The target is serine-threonine kinase receptor-associated protein from Mesangiospermae.

Target sequence: MEKRKVAVPLVCHGHLRPVVDLFYSPITSDGFFLISASKDSSPMLRHGETGDWIGTFEGHKGAVWSCCLDTNALRAASASADFSAKVWDALTGVELHSFEHKHIVRACAFSEDAHMLLTGGFEKILRVFDLNRPEAPAREIDKSPGSIRLATWLHSGQTILSSCTDFGGVRFCKVWILC

Starting minibinder sequence: GIKIRVKIKSKKGIPYTPKIRVLEVDGVYHIALALIDDDDKPKGNVYLVPTKEKSIQIEINPD

Predicted structure:
Amino acid sequence: MEKRKVAVPLVCHGHLRPVVDLFYSPITSDGFFLISASKDSSPMLRHGETGDWIGTFEGHKGAVWSCCLDTNALRAASASADFSAKVWDALTGVELHSFEHKHIVRACAFSEDAHMLLTGGFEKILRVFDLNRPEAPAREIDKSPGSIRLATWLHSGQTILSSCTDFGGVRFCKVWILC
Amino acid sequence: GIKIRVKIKSKKGIPYTPKIRVLEVDGVYHIALALIDDDDKPKGNVYLVPTKEKSIQIEINPD
Repeated sequence: MEKRKVAVPLVCHGHLRPVVDLFYSPITSDGFFLISASKDSSPMLRHGETGDWIGTFEGHKGAVWSCCLDTNALRAASASADFSAKVWDALTGVELHSFEHKHIVRACAFSEDAHMLLTGGFEKILRVFDLNRPEAPAREIDKSPGSIRLATWLHSGQTILSSCTDFGGVRFCKVWILC
Repeated sequence: GIKIRVKIKSKKGIPYTPKIRVLEVDGVYHIALALIDDDDKPKGNVYLVPTKEKSIQIEINPD
């Protein structure tokens, strides 16, 4: 006789403040991974299957609102209240890039080929950074009617989906096709 | 789609707002969740639930 299916979760400790975002990597040759974003400013990387801690990315000076891993989990990205989006080496924990913005960054996402980083936030501007030319200025896509809360790549990295909230609290979703 | 029912209790009876992510690997659904907007502590935990079920109830701090 089958029993009621109630699960008791495995608990992963470490963060000193609330976790506000989570991201599973795709499956890689080394397994799959989980990254967490927290108000304590330091994203944490864990093995996806077990939750075992791998490392902590130190450097942000404010809450981290968004985090992600690239396709092979070789790099991590984070978006922060310190007005920066950062890219990290996921194997060593070393900060590779810091992209300064004029306000809080709420969203970050790697393109599928891991060549580009998409950001958005309170500045109301979607930006695309070329990670092979990080010194180049970002491509600014458009000005949103409100703060950008979500931004992600669709398809093969030529399409962007974003979400924002205007002054009245109305949520808008936009699709952008990059040429 | 998978349906996930999350039953989360706070010490003050105020329900947490969870952030949930799911990855399916070889028929196992790996579920990660975090509790958001809880002023009562602890705030920094990540909760993991691997399951083969398409619908489950998850209890955190059951009484």

Every structure and every effect on binding described here is a computed prediction, not a measurement.

The first candidate carries H30S, A34M, I56V and I58S. In the starting design, which serves as the parent, H30 lies against target F32 and E49, A34 meets target V19, and neither isoleucine holds a steady contact. Predicted binding is greatly reduced, and the binder cannot be placed reliably. Loss of the histidine ring or crowding by methionine could be responsible.

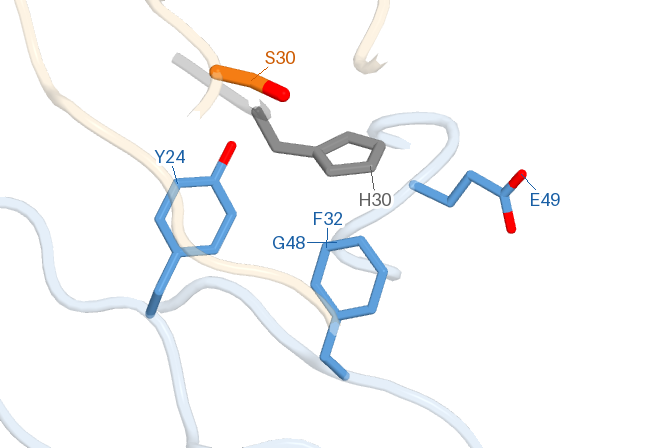
H30S laid onto the parent's pose near target F32 and E49, with the old side chain gray, the new one orange and target residues blue. The close-ups each come from a single predicted structure, whose polar contacts are dashed; the discussion ignores those that don't recur across predictions.

The next combines K19N, L23M, A34K and V46A. Binder K19 grazes target residues 20 to 22, L23 rests on target Y24 and F32, and A34 and V46 share target V19. Computed binding falls sharply, leaving no dependable model of the complex. Adding a charge beside this nonpolar patch while trimming the valine plausibly spoils the fit.

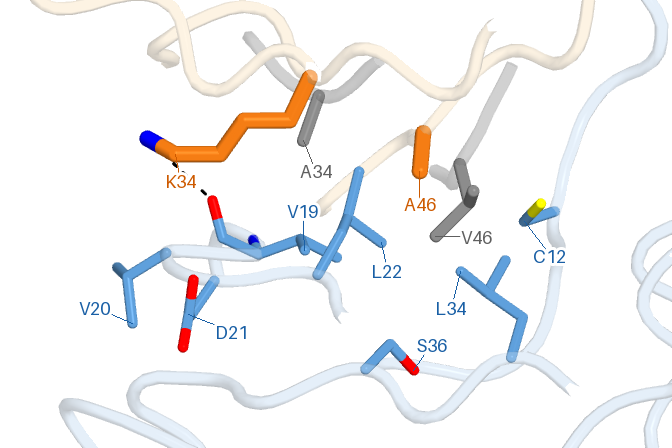
V46A and A34K, with target C12, V19, D21 and L22.

Y47D and E59R replace a tyrosine that covers target P9 and V11 and a glutamate with no regular partner. The result is a much poorer predicted binder, of uncertain placement. Aspartate is probably too short and polar to stand in for the ring, although its effect is not separated from that of E59R.

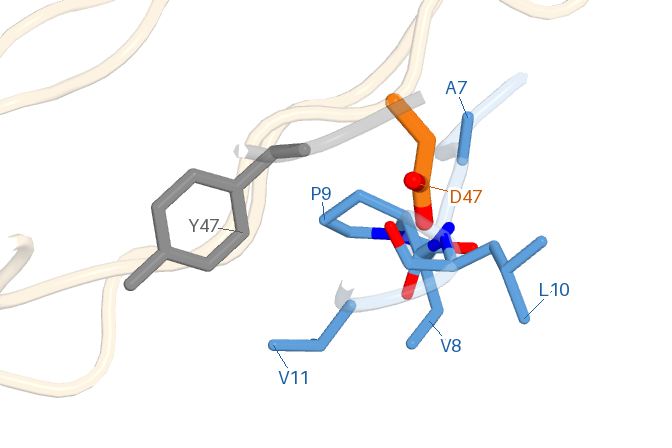
Y47D laid onto the parent's pose beside target P9 and V11.

L23I alters the side chain on target Y24 and F32, and K43R a loop residue whose backbone bonds to that of target V19. Predicted binding is essentially unchanged, and the parent stays. Isoleucine keeps both aromatic partners, while arginine leans on target L16. Both substitutions conserve chemical character, which may be why they are tolerated.

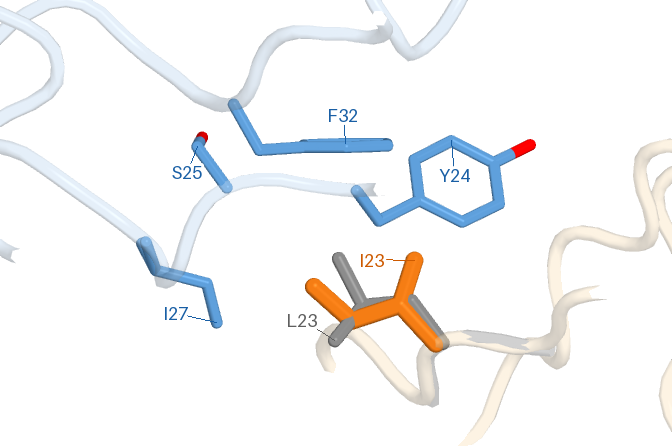
L23I with target Y24, I27 and F32.

G44Q and V46E change a glycine that skims the target around H15 and R17, and a valine that pairs with the backbone of target C12 while touching target V19 and L22. Computed binding goes down steeply. No reliable arrangement emerges, so the cost may lie in a charge among nonpolar groups, in lost glycine flexibility, or in both.

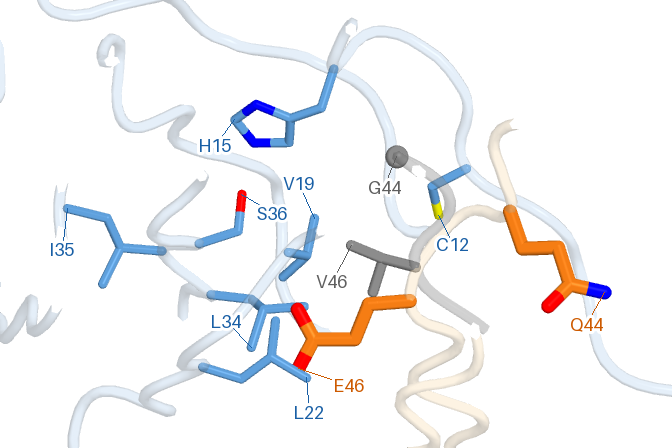
V46E and G44Q laid onto the parent's pose near target C12, V19 and L22.

L23I and K43R return alongside L33P and I58L. Binder L33 only brushes target L22, and I58 has no steady partner. This is a far poorer predicted binder, with no trustworthy pose. Since the first pair was tolerated, suspicion falls mainly on proline, which lacks an amide hydrogen and tends to disrupt a strand.

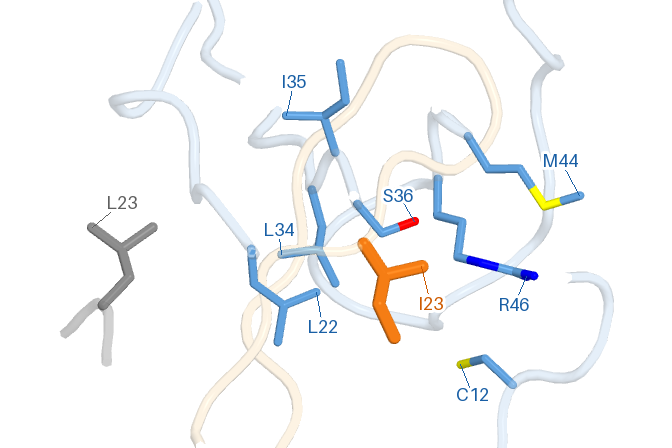
L23I laid onto the parent's pose, with target L22, L34 and S36 drawn.

Another candidate joins R21E, K43Y, N45F and E59V. Binder R21 forms a salt bridge with target D21 and a hydrogen bond to the backbone of target L22, while N45 bonds to target H13. Predicted binding is strongly reduced, and the geometry is unresolved. Reversing the charge opposite D21 is a likely contributor, and phenylalanine cannot supply the asparagine's hydrogen bond.

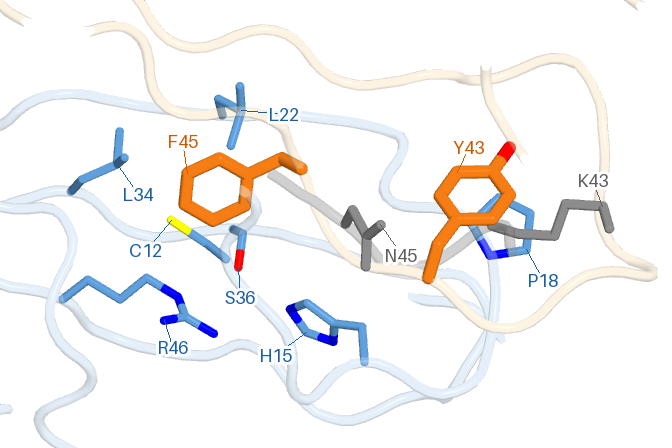
N45F and K43Y, with target C12, H15 and P18.

V46E is then paired with L48K. Both positions lie on the binder strand that pairs with target L10 and C12, and the L48 side chain touches C12. Computed binding holds about level, and the parent is retained. Strand pairing survives: E46 gains a hydrogen bond to target S36 and a salt bridge with target R46, and K48 reaches the backbone of target G48. These polar partners may repay the cost of bringing charges into the interface.

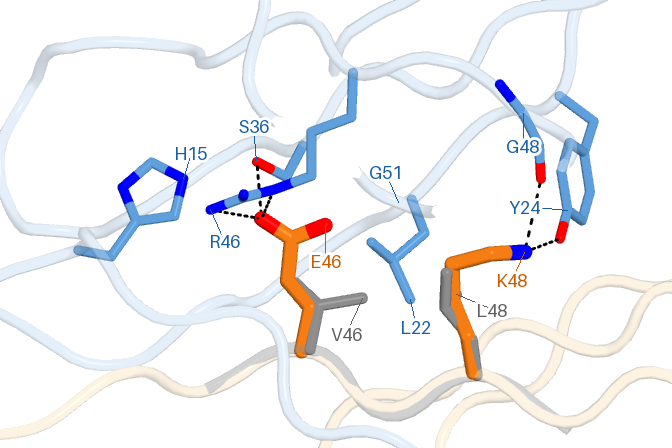
V46E and L48K, with target S36, R46 and G48.

K43S and L48Q revisit the loop residue bonded to target V19 and the leucine on target C12. Predicted binding is improved, and this candidate becomes the parent. Q48 preserves the strand pairing and hydrogen-bonds to target Y24 and the backbone of target G48 and G51. S43 makes little contact, but binder K19 now forms a salt bridge with target D21. The added polar bonds may explain the gain, though neither substitution is tested alone.

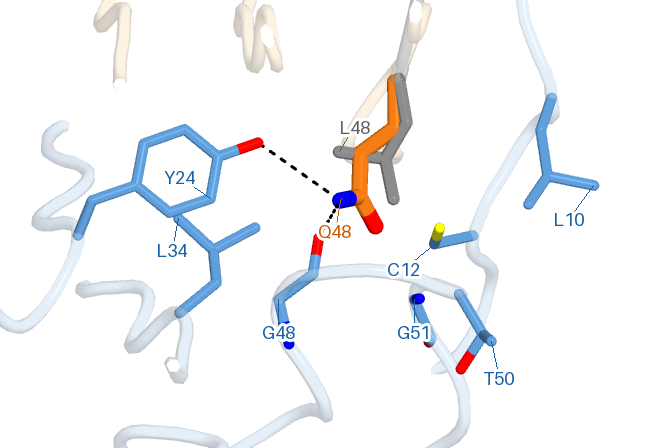
L48Q among target Y24, L34, G48 and G51.

G44L and N45Q replace the lightly engaged glycine and the asparagine that meets target V11 and H13. There is no appreciable change in predicted binding, and neither is kept. L44 contacts target C12, L22 and R46, and Q45 lies on target P9 and V11. However, binder V46 loses its backbone bond and K19 its salt bridge, so gains and losses appear to cancel.

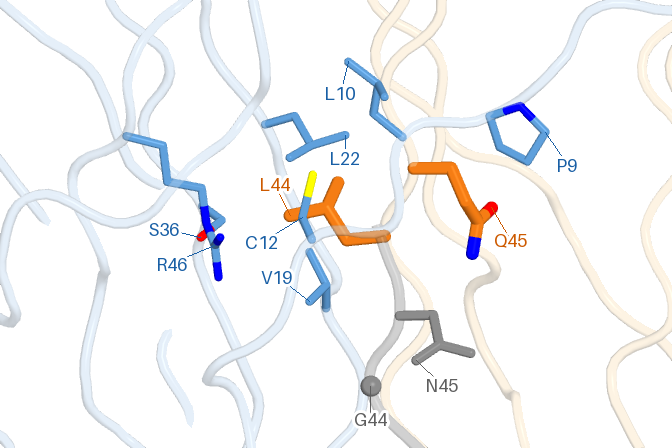
G44L and N45Q near target P9, C12 and L22, with the parent laid onto the new pose.

H30Y, I31Y, L33Y and N45S come together. In this parent H30 touches target Y24, F32 and E49, I31 and L33 are marginal, and N45 bonds to target H13. Computed binding drops a long way. Y30 keeps the same neighbours, but the bond to H13 and the K19 salt bridge disappear. Three tyrosines on one strand may also strain the binder's fold.

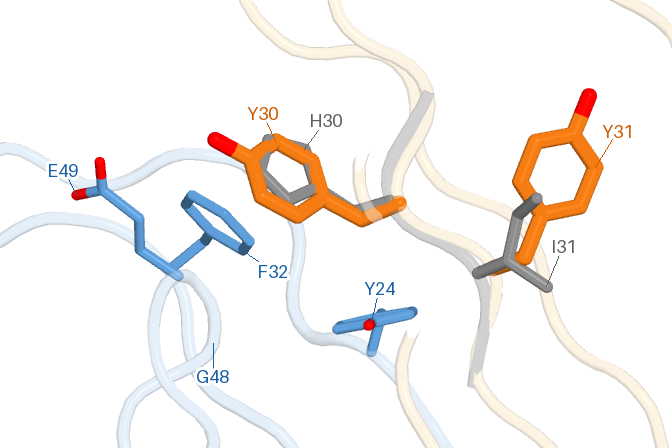
H30Y and I31Y, with target Y24, F32 and E49.

V22L, L23S, I58F and I60V affect two regions: V22 grazes target Y24, L23 covers target Y24 and F32, and both isoleucines now touch target P9. The candidate is a much poorer predicted binder. It shifts on the target, and positions 58 and 60 let go of P9. Serine remains beside the aromatic rings but probably offers them too little nonpolar surface.

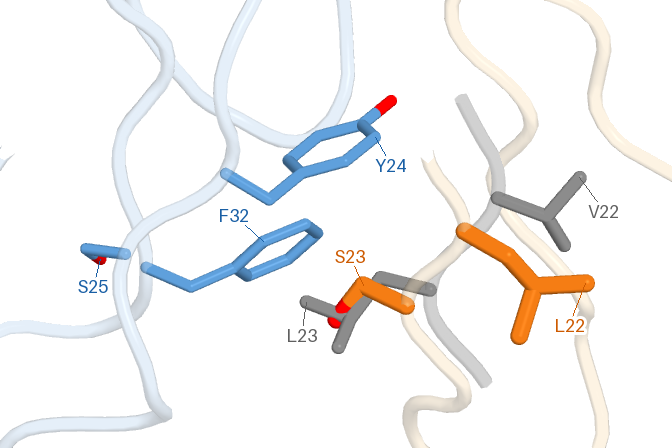
L23S and V22L beside target Y24, S25 and F32.

R21E reappears with H30R, A34E and P42A. The parent's R21 pairs with target D21, H30 adjoins the target's aromatic pair, A34 meets target V19, and P42 has no lasting contact. Predicted binding is greatly reduced. E21 disengages, E34 sits close to the like charge of D21, and binder I36 leaves target V20. Trading attraction for repulsion around D21 is the likeliest explanation.

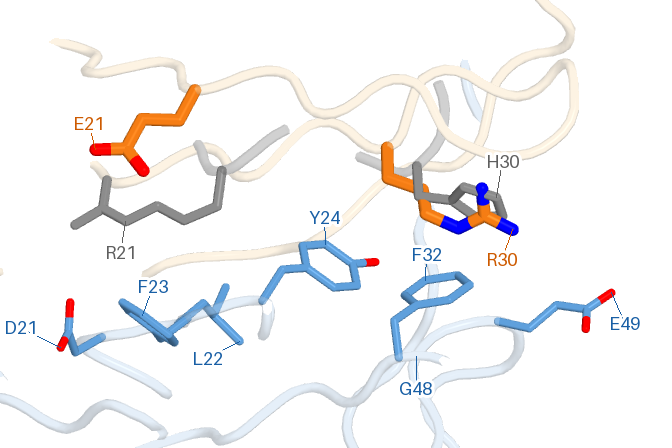
H30R and R21E, with target D21, Y24, F32 and E49.

V46E and Q48M replace the valine on target V19 and L22 and the glutamine bonded to target Y24, G48 and G51. Computed binding goes far down, with no credible pose. Methionine cannot reproduce those side-chain bonds. Glutamate at 46 was tolerated alongside K48, so its cost seems to depend on the surrounding sequence.

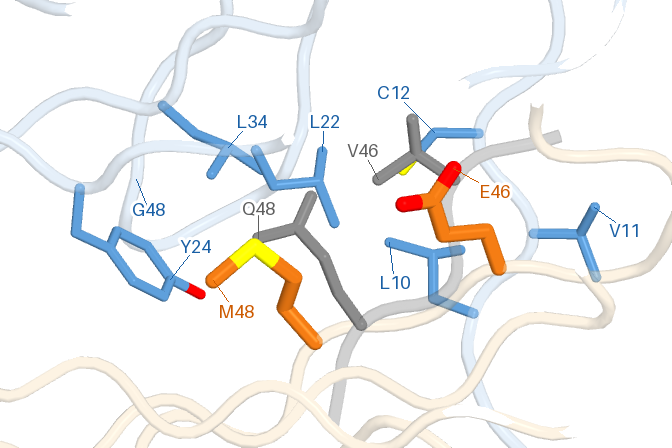
Q48M and V46E laid onto the parent's pose near target C12, L22 and Y24.

V25L, L33V, D37T and Q48L form the next candidate. Binder V25 rests on target I27 and F32, L33 skims target L22, D37 hardly reaches target P18 and K39, and Q48 holds its hydrogen bonds. Predicted binding is greatly improved, and all four are carried forward. L25 keeps the valine's partners and V33 stays marginal. T37 settles against P18 and bonds through its backbone to K39, while nearby binder D40 and P42 engage target R17 and P18. L48 gives up the glutamine's side-chain bonds, showing that they are dispensable here. A better-seated loop and fuller nonpolar contact may account for the gain, but no single substitution can be credited.

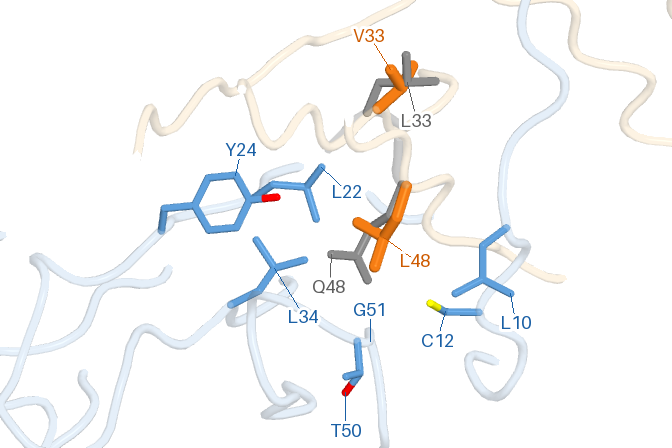
Q48L and L33V, with target L10, C12, L22 and Y24.

This candidate is the best predicted binder of the series, differing from the start by V25L, L33V, D37T and K43S.

Final sequence: GIKIRVKIKSKKGIPYTPKIRVLELDGVYHIAVALITDDDKPSGNVYLVPTKEKSIQIEINPD

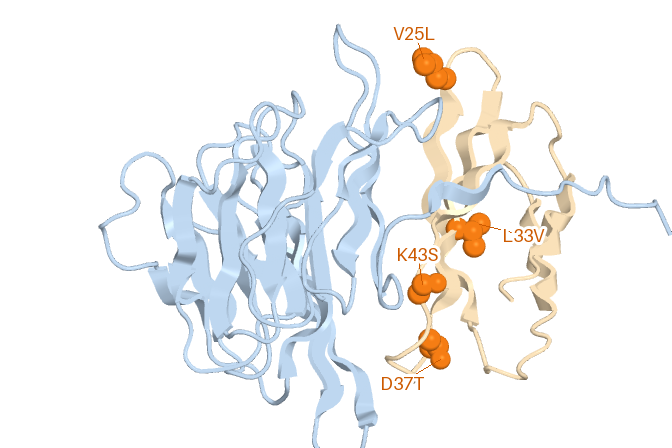
The whole final complex, with the target pale blue, the binder pale orange and side chains that differ from the start as orange spheres.

The predictions favor a binder that pairs backbones with this target: positions 46 and 48 with target C12 and L10, and 57 and 59 with target K5 and A7. Nonpolar side chains at 23 and 25 suit target Y24, I27 and F32, with histidine at 30 alongside. Tyrosine at 47 and isoleucines at 58 and 60 cover target P9, and small alanines at 32 and 34 fit close to the target's surface. Binder K19 and R21 supply positive charge for target D21, and the loop from 37 to 44 follows target H15 to P18. Position 48 accepts leucine, glutamine or lysine in suitable company.

The predictions disfavor acids near target D21, large or charged residues at 34, small polar replacements at 23 or 47, proline within the strand at 33, and glutamate at 46 without compensating partners. Each of these cautions is inferred from substitutions made in combination.